Q: The target is a cupin type-2 domain-containing protein from Alphaproteobacteria.

Target sequence: MKAERKREPVKDASHLYEVERRAYHLERPGFRIAELQLSPTQKVPWHSHSNISDTFYVLQGTMRLFLQEPKQEVILQPGESFVAAIGRPHLVTNGGQTSLTFLIMQGVGEYDYVPLV

Starting minibinder sequence: QSREFLILKGFKAYLEQQKKSGEMSESEVKQFLKDVKDGVKKGDFGIPFSDKDKKEFLKELKKIQKEISEEFKKLLSQ

Predicted starting complex, target first:
Amino acid sequence: MKAERKREPVKDASHLYEVERRAYHLERPGFRIAELQLSPTQKVPWHSHSNISDTFYVLQGTMRLFLQEPKQEVILQPGESFVAAIGRPHLVTNGGQTSLTFLIMQGVGEYDYVPLV
Amino acid sequence: QSREFLILKGFKAYLEQQKKSGEMSESEVKQFLKDVKDGVKKGDFGIPFSDKDKKEFLKELKKIQKEISEEFKKLLSQ
């Protein structure tokens, strides 16, 4: 079994994947609230965060969230949330046929983005 | 329901979860609420609010702040 090679953590991942829309509602050292809008084919690639958790909260559409350690699949509808714990690998996909809009509350701690693909 | 209230509901759920897990201290919760309030007042929140919607958002945010503060007060009195 081949071990996957971790890529170097980055402090700004906005250039690593495409989204329909991105907004930052709050951004300060140690905490961030972002909003992303994904088309049915866009995704936030497999990654983890070294020091912070992600709390996802769906505003519109359906999120299909994949996690590892342990392996898990979660479907979120508007008004539902899920926490990807510190260090936990996750992949965010659109589980529906229309745009997915969601919040990410990120913290508390030093932000990074550890690509796993 | 309006987008603004969905966002507030999300903040409330988040703060309740962070309090339950203990990952966010009371001072960090207060700072979160202050930052959100300040952003809405400045128009820096990244969401276009009419004056009416801003007033309603801040009113509901105060209710959340009061609820969270009372919950912390109860915990400290046990």

A: All structures and binding effects here are predicted from modelled complexes, not measured.

Q: Is predicted binding impaired by the binder replacements K9P, Q17R and E23H?

A: Yes, severely, and no reliable pose emerges. The original residues only graze the target: K9 at target Y57, Q17 at target T55 and V83, and E23 at target S53. Proline may disrupt the binder's first helix, though the three effects cannot be separated. The starting sequence remains the working design.

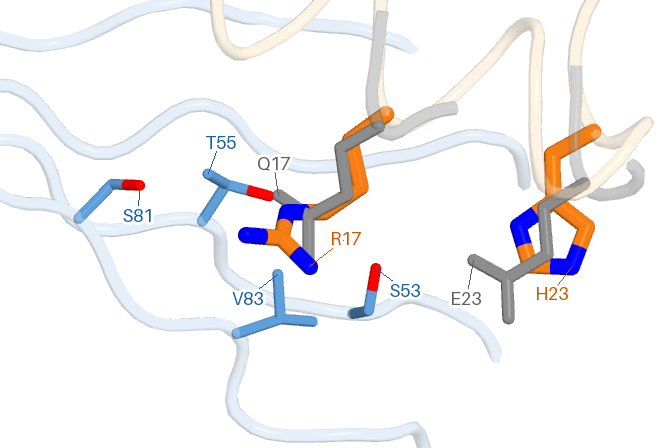
Binder Q17R and E23H near target S53, T55 and V83, with old side chains gray, new ones orange and target residues blue. Only one of the repeated predictions is pictured each time, with dashes for its possible hydrogen bonds; only those that persist from model to model count as bonds in the text.

Q: How would binding shift if the binder took on G10A, Y14A and Q18Y?

A: It is predicted to weaken greatly, leaving the binder without a clear placement. In the first helix, G10 and Q18 make marginal contact, whereas Y14 packs against target F31, T55 and M105. Removing that ring is a plausible cause, but it is not tested alone.

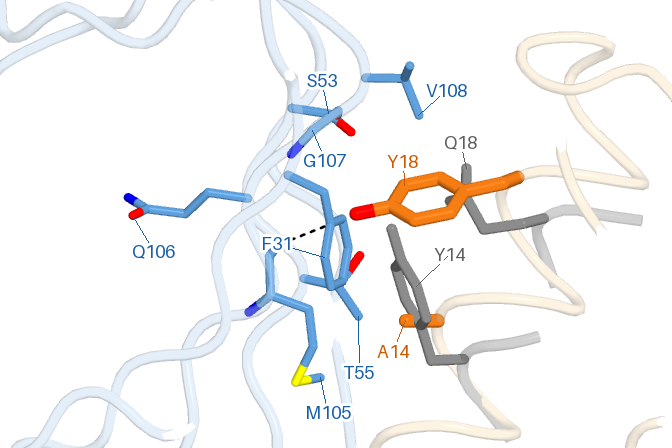
Binder Q18Y and Y14A beside target F31, T55 and M105.

Q: Is the Y14N, D35T, D44N variant a stronger binder than the working design?

A: No, it is predicted to be far weaker, with no dependable pose. Besides the Y14 ring, it gives up D35, which lies against target L26 from the second helix and forms a salt bridge with target R28. Loop residue D44 only skims target Y24 and H25. Either of the first two losses could matter.

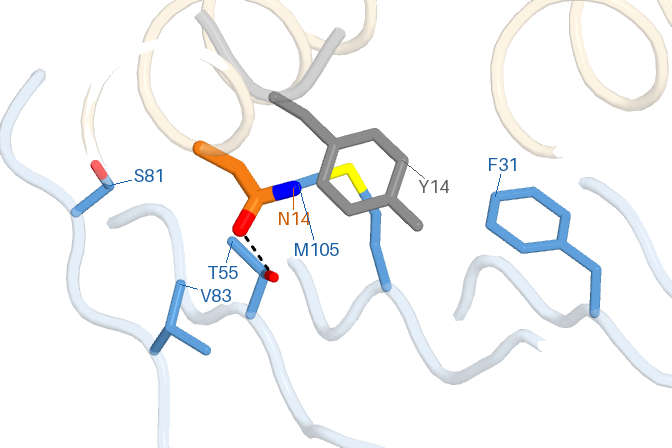
Binder Y14N with target F31, T55 and M105.

Q: Is the R3F, Q17E, E23K variant a weaker or stronger partner for the target?

A: Much weaker in the prediction, which finds no convincing pose. Binder R3, early in the first helix, forms a salt bridge with target E35 despite the nearby positive charge of target R21. Phenylalanine cannot make that bridge, although the charge changes at the peripheral positions 17 and 23 may also contribute.

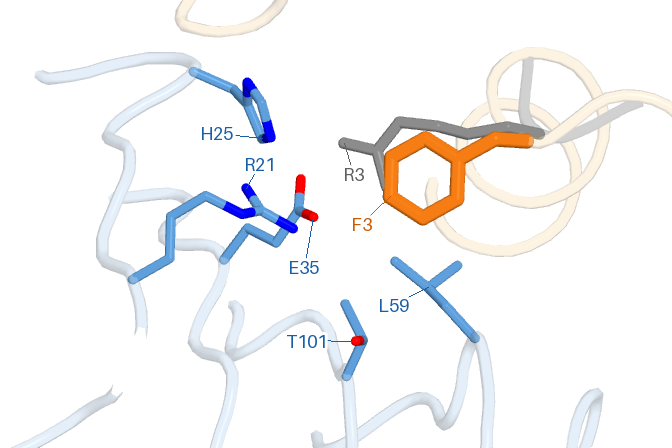
Binder R3F near target R21, E35 and L59.

Q: Are L6K, I7R and G10A together expected to enhance or reduce affinity?

A: They are expected to enhance it, and this becomes the working design. Binder L6 had a backbone hydrogen bond to target Y57; K6 instead bonds to the backbone of target L59. Binder I7 rested on target L59 and L103; R7 keeps the L59 contact and takes over R3's salt bridge to target E35, again near target R21. A10 packs against target Y57, which glycine hardly reached. In the binder's loop, G46 replaces F45 in hydrogen bonding to target H25.

Long, charged side chains seem suited to a patch mixing nonpolar and polar groups, and alanine generally steadies a helix, but the credit belongs to the set.

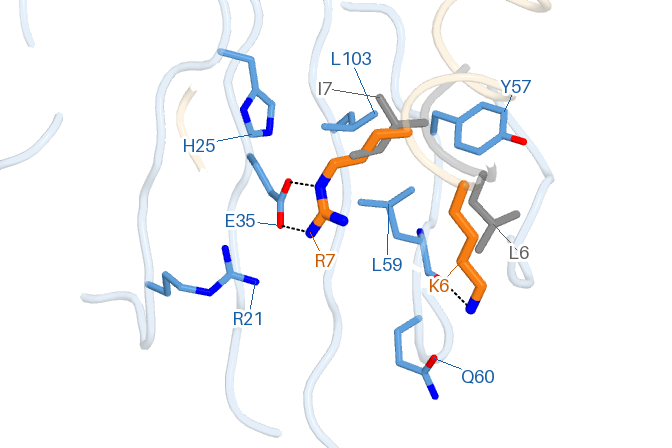
Binder I7R and L6K with target R21, E35, Y57, L59 and L103.

Q: What consequence does Q18F have for binding?

A: Predicted binding becomes much weaker, and the pose becomes uncertain. Binder Q18 has no consistent target contact in this working design, so lost contacts do not explain the result.

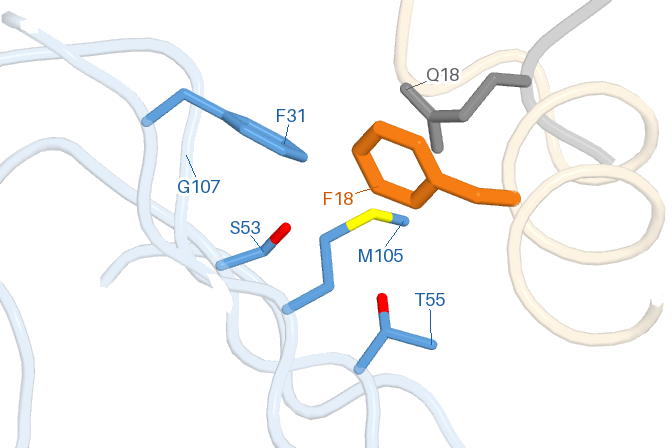
Binder Q18F near target F31, S53 and T55.

Q: Is predicted binding impaired by V36L?

A: Not at all; it is enhanced, and L36 joins the working design. In the second helix, V36 brushes target L26, while leucine brushes both target L26 and H25. The longer side chain may fill the edge of the interface better, though such light contacts explain little.

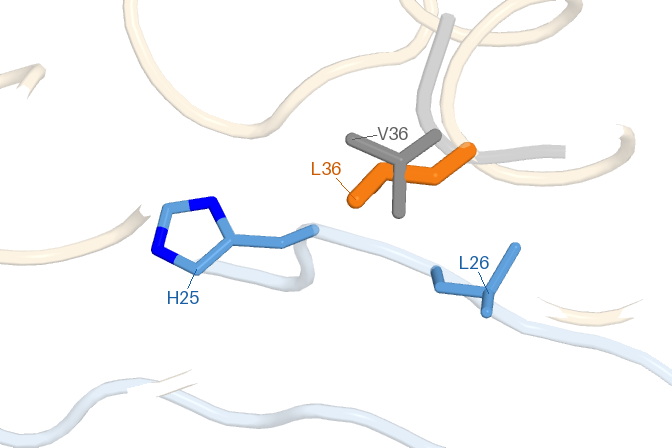
Binder V36L beside target H25 and L26.

Q: How would binding shift if the binder took on R7F?

A: It would likely weaken sharply. Phenylalanine packs against target H25 and L103 but gives up arginine's contact with target L59 and its bridge to target E35. Binder R3 recovers that bridge and Q17 gains packing with target V83, while G46 loses its backbone hydrogen bond with target Y24. Arginine's reach and charge appear to fit better than a rigid ring.

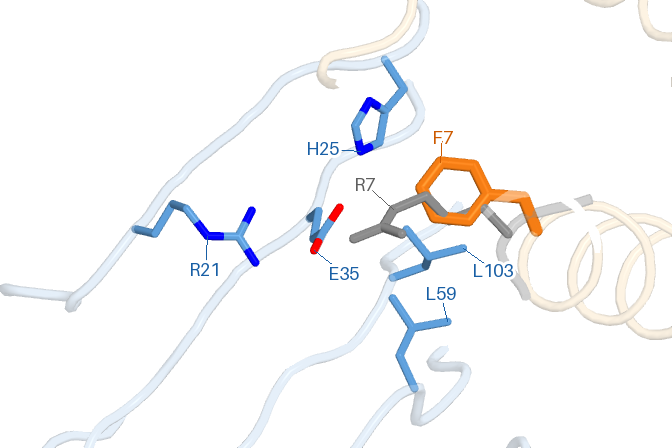
Binder R7F among target R21, H25, E35, L59 and L103.

Q: Is the F11R variant a stronger binder than the working design?

A: No, it is computed to be far weaker and has no trustworthy pose. Binder F11 sits against target H25 and I33, one helical turn beyond R7. This largely nonpolar spot probably suits a ring better than a charge.

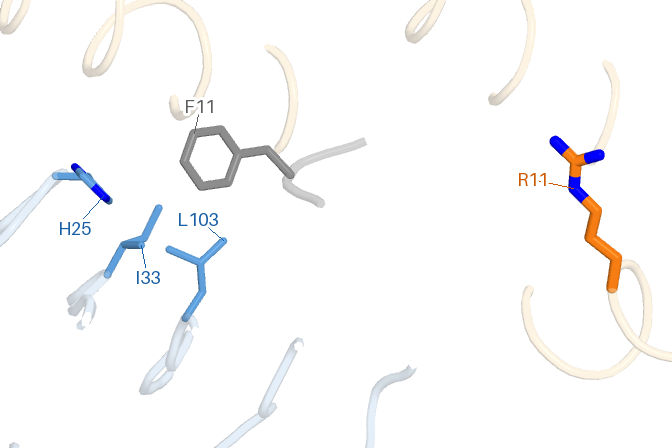
Binder F11R, laid onto the earlier design's pose, with target H25, I33 and L103.

Q: Is the F32Y variant a weaker or stronger partner?

A: Stronger, the prediction suggests, so Y32 enters the working design. From the second helix, both rings pack against target L26, F31 and I33, while binder Y14 now loses its packing with target F31. Tyrosine preserves the aromatic fit, but no new hydrogen bond appears to explain the gain.

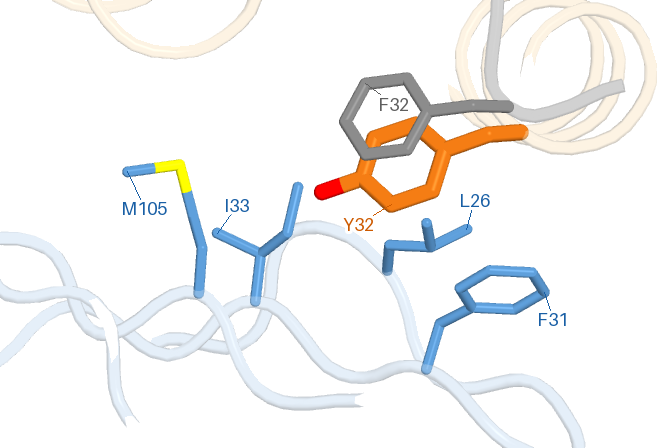
Binder F32Y against target L26, F31 and I33.

Q: Is F45L expected to enhance or reduce affinity?

A: It is expected to reduce it greatly. Leucine still meets target H25 from the loop, and binder D35 and I47 gain packing with target L26 and H25 respectively, but K6 loses its hydrogen bond to target L59. A flat ring may sit better against histidine than a branched chain does.

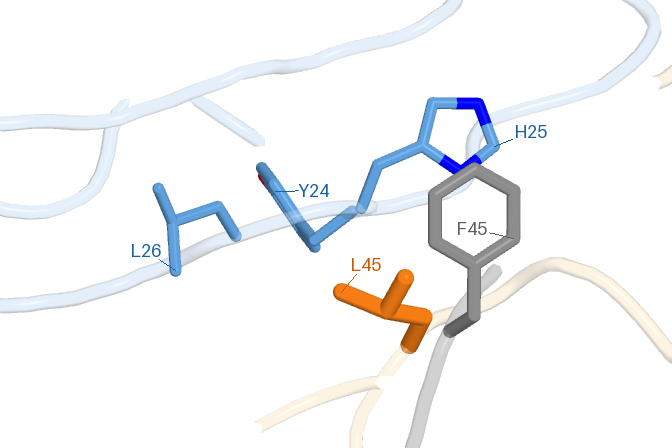
Binder F45L near target Y24, H25 and L26.

Q: What consequence does Q18F have in the present working design?

A: Predicted binding again becomes much weaker, with no settled pose. Binder Q18 now just grazes target V108, too little to account for the drop. A bulky nonpolar group may be unwelcome at this margin.

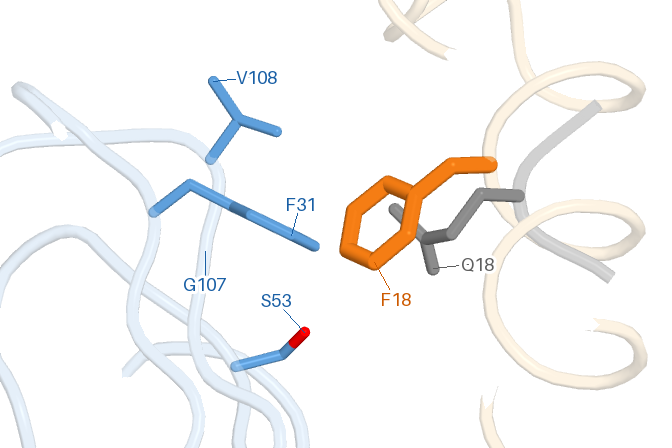
Binder Q18F near target F31, G107 and V108.

Q: Is predicted binding impaired by F45T?

A: Yes, it is impaired. Threonine keeps the packing with target H25, and binder I47 joins in, yet they apparently cannot replace the ring. The contacts do not show why threonine costs less than leucine.

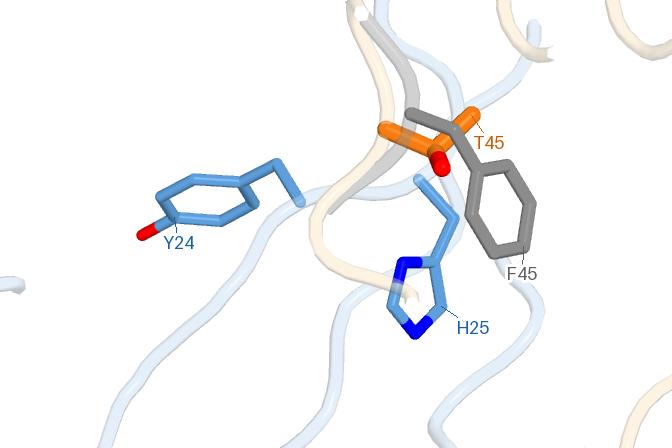
Binder F45T beside target Y24 and H25.

Q: How would binding shift if the binder took on K6L, Q18T and G46M?

A: It would probably weaken greatly, with no credible pose. Leucine lacks the lysine group that can bond to the target L59 backbone, and Q18 has only its faint contact with target V108. Binder G46 hydrogen bonds through its backbone to target Y24 and H25, a close approach that methionine might obstruct. No single replacement can be blamed.

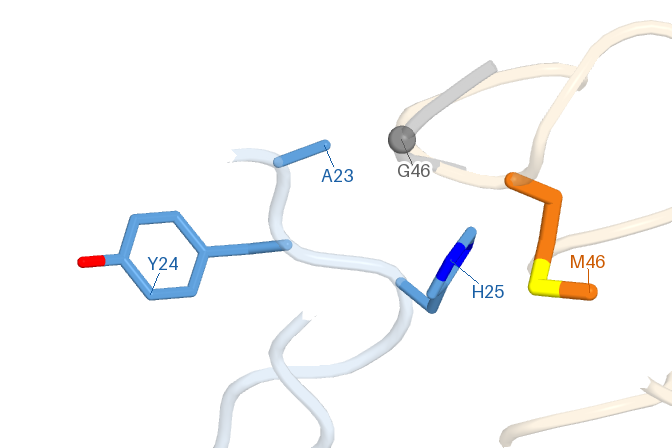
Binder G46M next to target A23, Y24 and H25.

Q: Is the K9H, D35E, G46P variant a stronger binder than the working design?

A: No, it is predicted to be far weaker, and its placement is unresolved. Binder K9 lightly touches target Y57, and D35 pairs with target R28. Proline at 46 restricts the backbone and lacks an amide hydrogen, which could undo the bonding to target Y24 and H25, though it is one change among three.

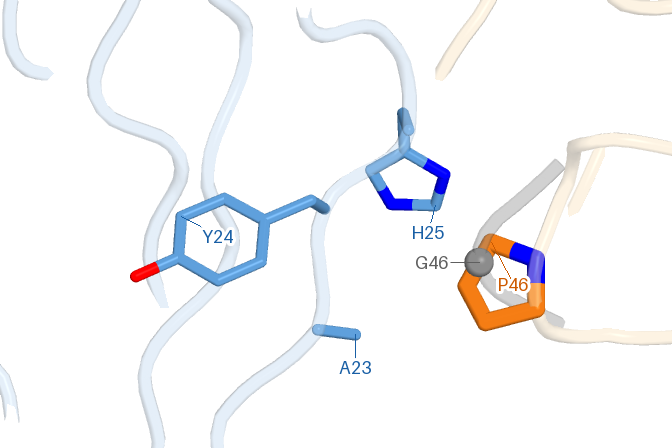
Binder G46P next to target A23, Y24 and H25.

Q: Is the variant with D35E alone a weaker or stronger partner?

A: Apparently neither; predicted binding is about the same, and the working design keeps D35. Both acids pack against target R28 and form a salt bridge with it. Binder E28 and Q31 gain contacts with target V108 and F31 respectively, without evident benefit. The extra length seems tolerable, which points to K9H or G46P in the previous design.

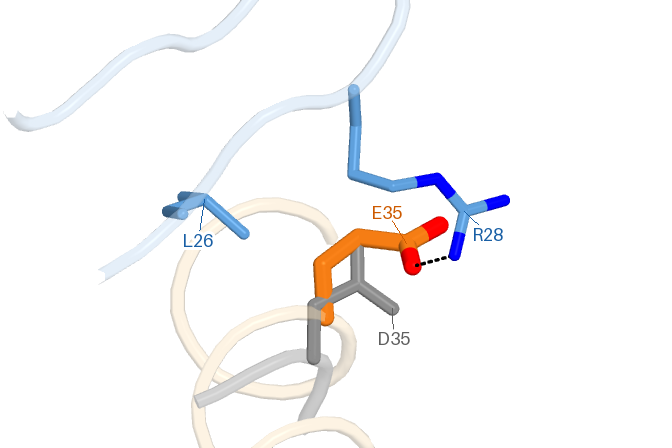
Binder D35E with target L26 and R28.

Q: Is F45Y expected to enhance or reduce affinity?

A: It is expected to reduce it drastically, and no firm pose is found. The only addition to the ring that lay against target H25 is a hydroxyl, which may lack room or a bonding partner. Being aromatic is evidently not enough here.

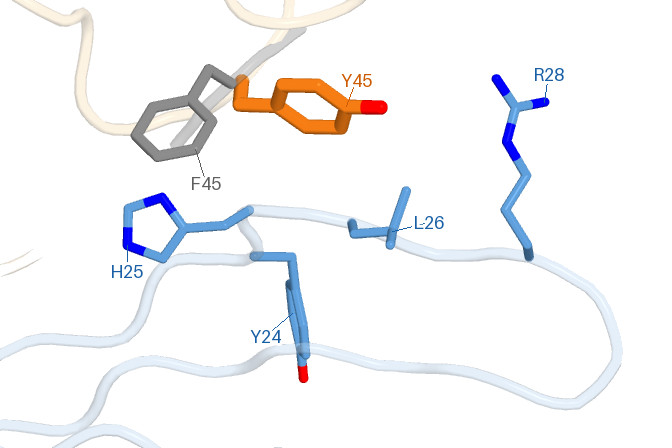
Binder F45Y near target Y24, H25, L26 and R28.

Q: What consequence do K9H, F11Y and E23K have for binding?

A: Predicted binding becomes weaker. Binder H9 turns a glancing contact with target Y57 into a hydrogen bond, Y11 keeps the packing with target I33 and bonds to target H25, and position 23 still just brushes target V108. Binder R7 and D35 gain packing with target H25 and L26 respectively. However, the bonds from binder K6 to target L59 and from binder G46 to target H25 disappear, so the new contacts may come at the cost of better ones.

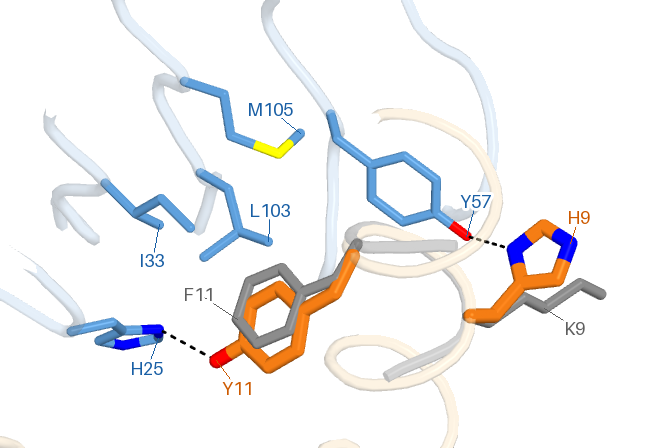
Binder F11Y and K9H with target H25, I33 and Y57.

Q: Is predicted binding impaired by F11N, D35Y and F45H?

A: Yes, heavily, and the pose is no longer well defined. The design removes the binder's F11 ring from target I33 and its D35 charge from target R28, and puts a more polar ring against target H25. Each could plausibly contribute.

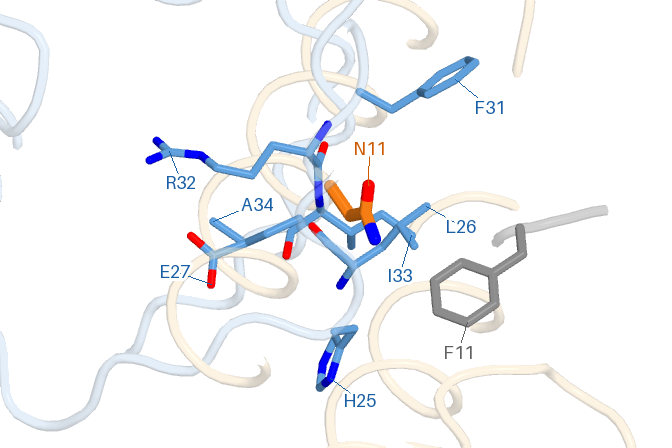
Binder F11N, laid onto the earlier design's pose, near target H25, F31 and I33.

Q: Which design is best overall?

A: The working design carrying L6K, I7R, G10A, F32Y and V36L. It is predicted to bind far better than the start, with a confidently modelled interface.

Final sequence: QSREFKRLKAFKAYLEQQKKSGEMSESEVKQYLKDLKDGVKKGDFGIPFSDKDKKEFLKELKKIQKEISEEFKKLLSQ

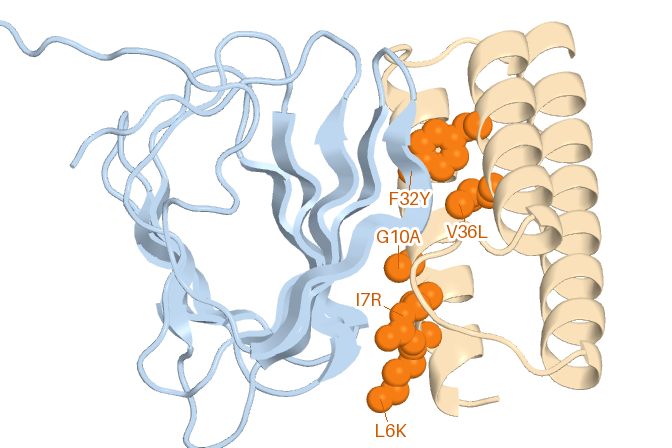
The whole final complex, with the target pale blue, the binder pale orange and side chains that differ from the start as orange spheres.

Q: What does this target want from a binder?

A: The predictions favor nonpolar packing across the target's strands, flanked by polar contacts. On the binder's first helix, that means F11 against target I33, Y14 against target T55 and M105, and a small alanine at 10 against target Y57. K6 bonds to the target L59 backbone and R7 pairs with target E35, although the benefit of these two and A10 is seen only jointly.

On the second helix, they favor tyrosine at 32 against target L26, F31 and I33, leucine at 36, and either acid at 35 for target R28. In the loops, binder M24 lies against target F31 and V108, phenylalanine is preferred at 45 against target H25, and G46 offers its backbone to target Y24 and H25.

They disfavor phenylalanine at binder positions 7 and 18, arginine at 11, and leucine, threonine or tyrosine at 45. Replacing Y14 or G46 and putting proline in the first helix also look risky, though that evidence comes only from combined replacements.